Client: What is the starting design, and how does it sit on its target?

The target, an HTH rpiR-type domain-containing protein from Erysipelotrichaceae: MYLVERFVSLYQISPDSTNGKIAFELFMFFRTKSFPNVKEFCRLASISRTSLHRFVSESGFFNGKDLIHSLEDDLKRNEMALPKNS

The starting 89-residue minibinder: DDDDEDSPEDKRKVLRRLKRLLSRRIARILKKHGKGDMNERDREKIERLQSISKLISRFLDRTEEGSFNEHQEDVYEMLVFLVERYLPP

The two are predicted to dock like this:
Amino acid sequence: MYLVERFVSLYQISPDSTNGKIAFELFMFFRTKSFPNVKEFCRLASISRTSLHRFVSESGFFNGKDLIHSLEDDLKRNEMALPKNS
Amino acid sequence: DDDDEDSPEDKRKVLRRLKRLLSRRIARILKKHGKGDMNERDREKIERLQSISKLISRFLDRTEEGSFNEHQEDVYEMLVFLVERYLPP
């Protein structure tokens, strides 16, 4: 399952959980094409770095930076129908 | 409030239509490759469209009757966004 679809699935299943909240906020950054660093993400999403670290580890990523970078790559991968590759 | 015309039932109909559009796009990609000699990009497209279709099916199964709560409205919007992003006109 692709990264952003995993976030939607997690939010759908557990919307009130900490992981659900993190998944929702990650989707919103994907939707708005905003890719903050880990510090800014935690501040804007009102989540602890400990909660994000756990979420990142459970999601199979080495760190929060790699997760956010992979989310940005996921956005670029779906550019096939949009002429905005620059 | 004109948004009352977008009942939960109307939103479910939209999602069912989007599932059909996803299935038709997948079939079109498969037909293009008739011999099963599919490049990696087209294989990834199919897998992604199937992933989105599965999310829609799960949502429809969990919300088959009644109104959408606040979280379900958010999920509906997420699903529409994904289809629009990956299934352009």
């Amino acid at each position: 399952m692709y990264l952003v679809e995993r976030f939607v699935s997690l939010y759908q299943i557990s919307p009130d959980s900490t992981n659900g909240k993190i998944a929702f906020e990650l989707f919103m950054f994907f939707r708005t094409k905003s890719f903050p660093n880990v510090k800014e993400f935690c501040r804007l999403a009102s989540i602890s770095r400990t909660s994000l670290h756990r979420f990142v580890s459970e999601s199979g990523f080495f760190n929060g930076k790699d997760l956010i970078h992979s989310l940005e790559d996921d956005l670029k991968r779906n550019e096939m129908a949009l002429p905005k590759n620059s | 409030d004109d948004d009352d015309e977008d009942s939960p039932e109307d939103k479910r109909k939209v999602l069912r239509r989007l599932k059909r559009l996803l299935s038709r796009r997948i079939a079109r990609i498969l037909k293009k490759h008739g011999k099963g000699d599919m490049n990696e990009r087209d294989r990834e497209k199919i897998e992604r469209l199937q992933s989105i279709s599965k999310l829609i099916s799960r949502f429809l199964d969990r919300t088959e009757e009644g109104s959408f709560n606040e979280h379900q409205e958010d999920v509906y919007e997420m699903l529409v966004f994904l289809v629009e992003r990956y299934l352009p006109p």

Consultant: The binder's second helix lies along target Y2, E5, V8, S9 and Q12. Its third covers target Y11, F24, F27 and F30 and reaches N78. All structures and binding outcomes here are computed predictions, not measurements.

Client: Binder R85 touches target L75 and N78 and forms a salt bridge with E79. Is R85K at least as good as the start?

Consultant: Yes, it is predicted to match it. Lysine keeps the bridge and meets target F30, though it nears the like-charged K33. The start remains the parent sequence, on which the next variant is built.

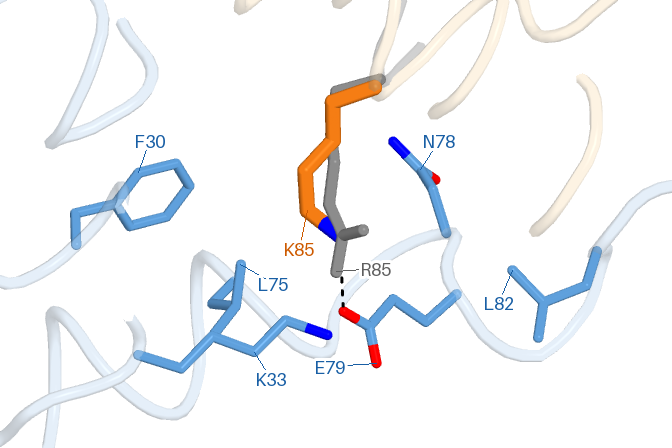
R85K near target F30, K33 and E79, with the old side chain gray, the new one orange and target residues blue. The close-ups each come from a single predicted structure, whose polar contacts are dashed; a bond that most other predictions lack is treated as absent in the text.

Client: Binder E47 only grazes target Y2. Would ordering E47Y give me a better binder?

Consultant: No, an equivalent one in the prediction. The tyrosine rests against Y2 and hydrogen bonds to the target's M1 backbone, but these contacts at the chain's end seem to add little. E47 stays.

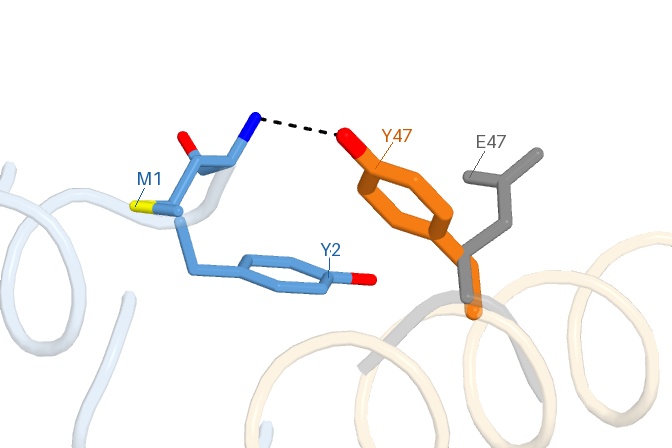
E47Y beside target M1 and Y2.

Client: Binder L79 brushes target V8. After L79Y, is binding more or less avid?

Consultant: Less avid, the model suggests. Tyrosine reaches V8 and hydrogen bonds to target Q12, but binder L55 loses target V8 and S9, and binder R62 loses Q12. The bulkier ring probably displaces the second helix.

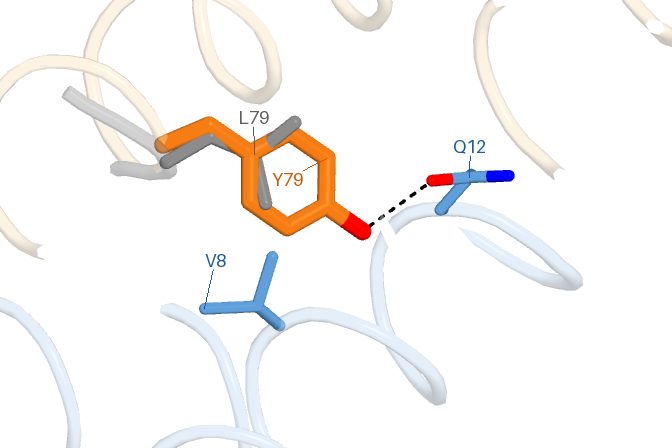
L79Y with target V8 and Q12.

Client: Back at binder R85, with its bridge to target E79, does R85L at least equal the parent sequence?

Consultant: Yes, and it is predicted to surpass it. Leucine gives up the bridge and nestles against target F30 and N78, while binder M78 gains target M28 and binder Y86 hydrogen bonds to target E5. A nonpolar side chain likely suits the aromatic F30 better than a charged one. R85L joins the parent sequence.

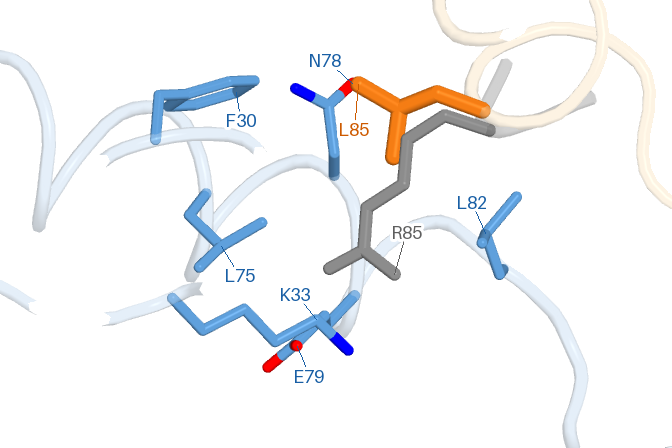
R85L among target F30, N78 and E79.

Client: Binder R48 touches target Y2 and forms salt bridges with target E5 and D74, close to the like-charged R77. Would R48K be a better order?

Consultant: No, it is expected to bind worse. Lysine keeps target Y2 and D74 and hydrogen bonds to N78, but loses the E5 bridge. Arginine's broad charged tip may be needed to span both acids.

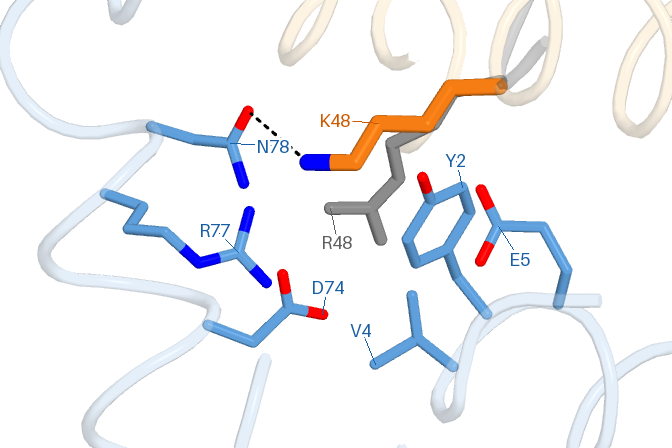
R48K with target Y2, E5, D74 and N78.

Client: Binder L87 lies in a loop, with no lasting target contact. Does L87V raise or lower avidity?

Consultant: Apparently neither; predicted binding is about unchanged. Valine also stays off the target, though binder Y86 loses its hydrogen bond to target E5. L87 stays.

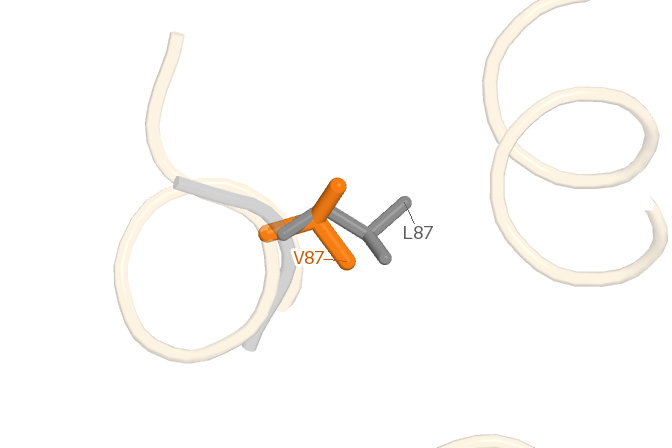
L87V, with no target residue close enough to be drawn.

Client: Binder F81 lies against target F27, F30 and R31. Does F81H hold up to the parent sequence?

Consultant: No, it is predicted to fall far short. Histidine keeps F27 and R31 but loses F30, and binder M78, L85 and Y86 also shed contacts. A polar ring may be poorly tolerated against this largely hydrophobic patch.

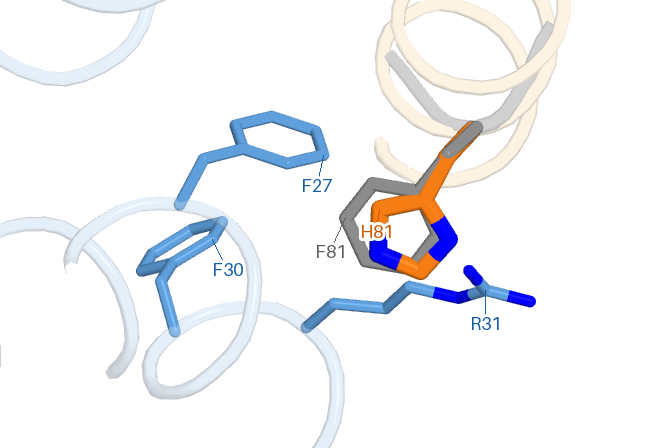
F81H against target F27, F30 and R31.

Client: Would ordering R48Q, replacing the binder arginine that bridges target E5 and D74, get me a better binder?

Consultant: No, a far worse one by prediction. Glutamine retains only target Y2, and binder E44 loses its salt bridge to target R77. A neutral amide presumably cannot replace the charge pairing, even with binder S51 now hydrogen bonding to E5.

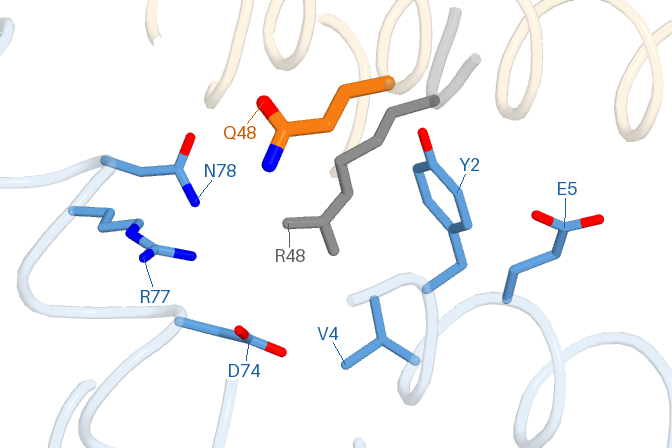
R48Q with target Y2, E5, D74 and R77.

Client: And with R48H facing those same target acids, is binding more or less avid?

Consultant: Less avid, as modelled. Histidine touches target Y2 and hydrogen bonds to E5 but forms no salt bridge, probably because it is shorter and mostly uncharged.

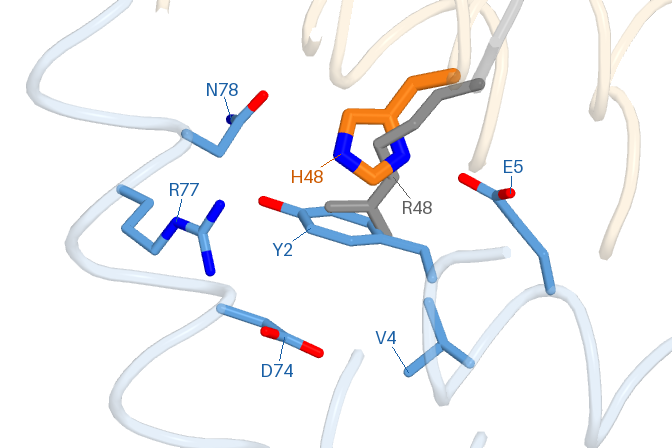
R48H near target Y2, E5 and D74.

Client: R48M puts a long, uncharged chain in place of that bridging arginine. Is it at least the parent sequence's equal?

Consultant: No, the prediction puts it far below. Methionine touches target M1 and Y2 but leaves the acids unpaired, and binder E44 again loses target R77. Length alone appears insufficient.

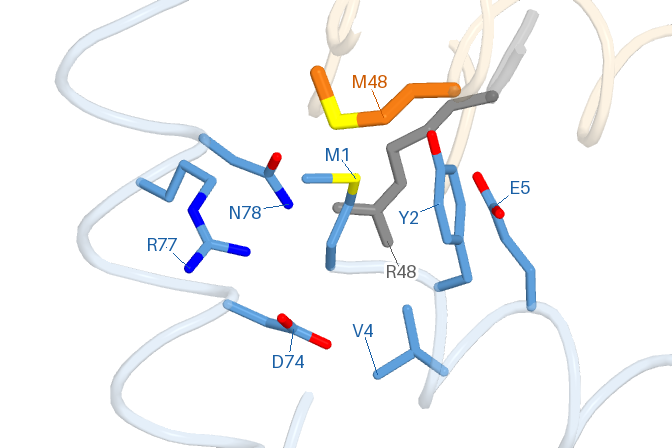
R48M with target M1, Y2, E5 and D74.

Client: What about trimming that arginine back from target Y2 and the acids? Would R48A be a better order?

Consultant: No, a worse one, the model says. Alanine reaches only target M1, and the lost bridges likely account for the drop. Binder L82 gains target E5 and V8, but the contacts don't clearly explain why alanine suffers less than glutamine or methionine. R48 stays.

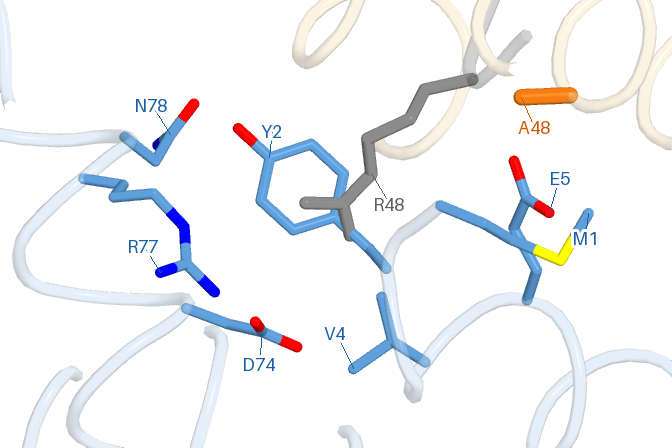
R48A near target M1, Y2, E5 and D74.

Client: Binder H71 hydrogen bonds to target Y11 and D16 and leans on P15. How does H71G affect avidity?

Consultant: It is predicted to lower it. Glycine scarcely reaches Y11, so the hydrogen bonds and the P15 contact vanish. Its flexibility may also loosen the third helix.

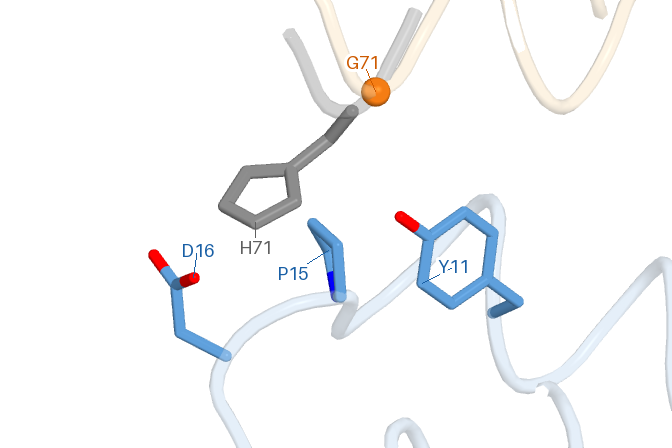
H71G beside target Y11, P15 and D16.

Client: Returning to binder F81, on target F27, F30 and R31, does F81A meet the parent sequence's standard?

Consultant: Yes, it is predicted to match it. Alanine keeps F27 and R31, and binder Y86 picks up F30, perhaps compensating. So the ring seems dispensable, and histidine's trouble is more likely polarity than the lost F30 contact. With no gain, F81 stays.

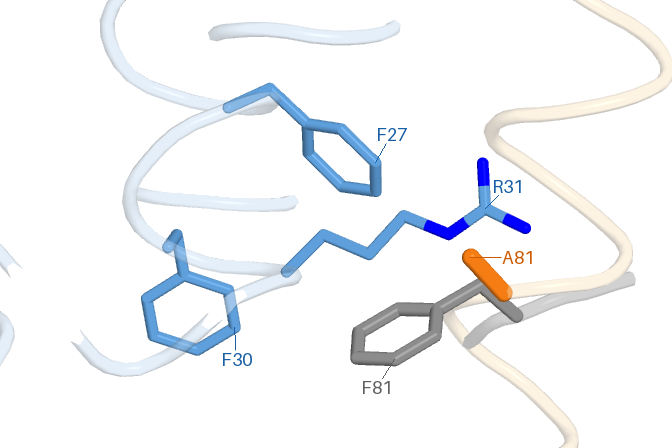
F81A against target F27, F30 and R31.

Client: Binder L85 rests on target F30 and N78. Would ordering L85P improve on what I have?

Consultant: No, expect a worse binder. Proline leaves both and touches target L82 instead. It probably distorts the end of the helix while giving up leucine's nonpolar reach.

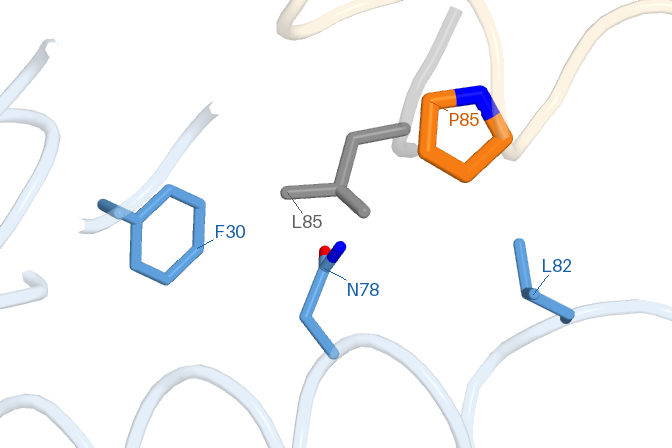
L85P with target F30, N78 and L82.

Client: The binder's own D74 hydrogen bonds to target Y11 and touches F24. Is D74E more or less avid?

Consultant: Neither, it seems; modelled binding is about the same. Glutamate touches both rings without the hydrogen bond, suggesting that bond matters little. The aspartate stays.

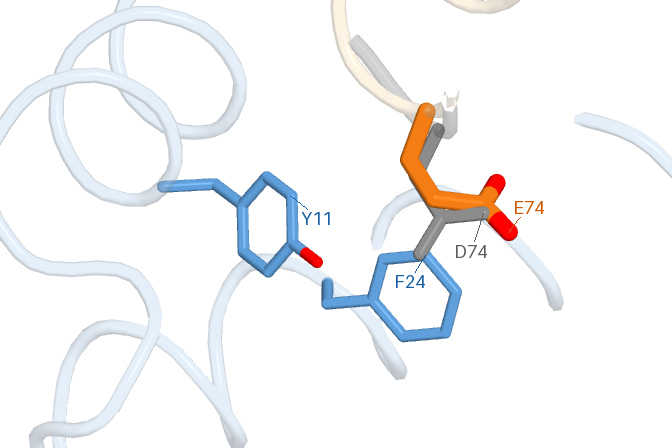
Binder D74E beside target Y11 and F24.

Client: Binder L82 sits against target F27. Is L82K at least as good as the parent sequence?

Consultant: No, it is predicted to fall far short. The model cannot place this variant on the target with confidence, so its contacts are unknown. Burying a charge near target F27 and V8 is a plausible cause.

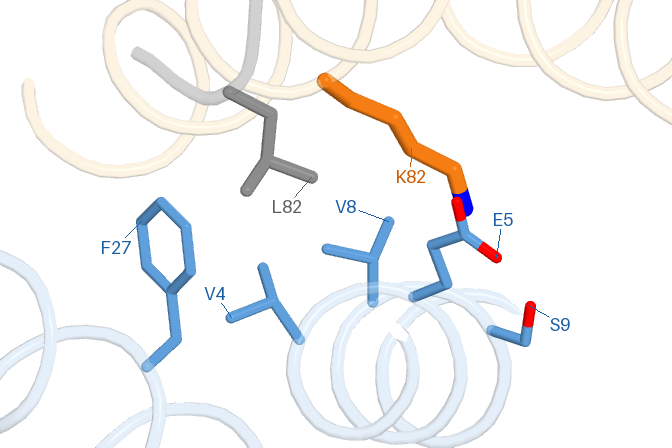
Binder L82K with target V4, E5, V8 and F27.

Client: Binder K54 makes no consistent contact with the target. Would ordering K54M give me a better binder?

Consultant: Yes, a better one in the prediction, and K54M joins the parent sequence. Methionine only skims target M1. Elsewhere, binder S51 gains M1, and binder L55 and R62 form backbone-involving hydrogen bonds with target Q12, while binder E47 loses its bond to target Y2. The second helix may seat better, though the methionine's own contact explains little.

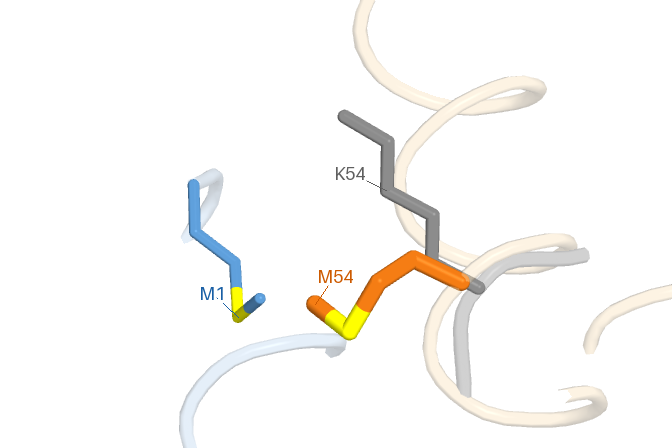
K54M near target M1.

Client: Which design is best overall?

Consultant: The one carrying R85L and K54M. It is predicted to bind far better than the start, with a confidently modelled interface.

Its sequence: DDDDEDSPEDKRKVLRRLKRLLSRRIARILKKHGKGDMNERDREKIERLQSISMLISRFLDRTEEGSFNEHQEDVYEMLVFLVELYLPP

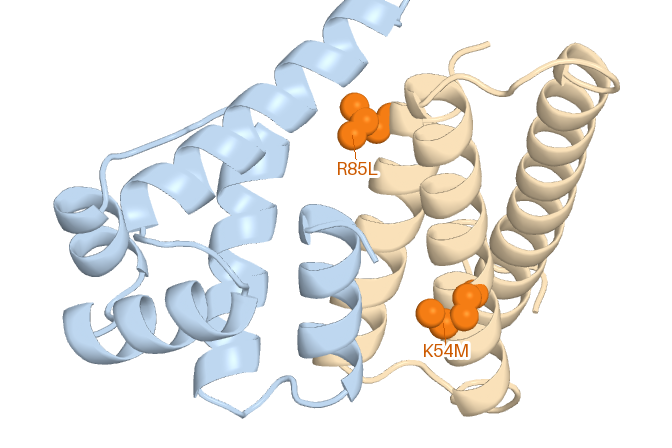
The whole final complex, with the target pale blue, the binder pale orange and the R85L and K54M side chains as orange spheres.

Client: So what does this target want from a binder?

Consultant: The predictions favor a nonpolar third-helix face with polar anchors around it. Binder L82 covers target F27, and leucine at 85 suits target F30 better than arginine, lysine or proline. Position 81 accepts phenylalanine or alanine. Binder M78 and L55 lie centrally over target V8, although neither is varied here.

For anchors, they favor arginine at binder 48, pairing with target E5 and D74, and histidine at 71, bonding to target Y11 and D16. Methionine is preferred to lysine at binder 54, while 47, 74 and 87 tolerate the substitutions tried.

What they disfavor most is lysine at binder 82, histidine at 81, and glutamine or methionine at 48. The other replacements of R48, tyrosine at 79, glycine at 71 and proline at 85 are also predicted to weaken binding.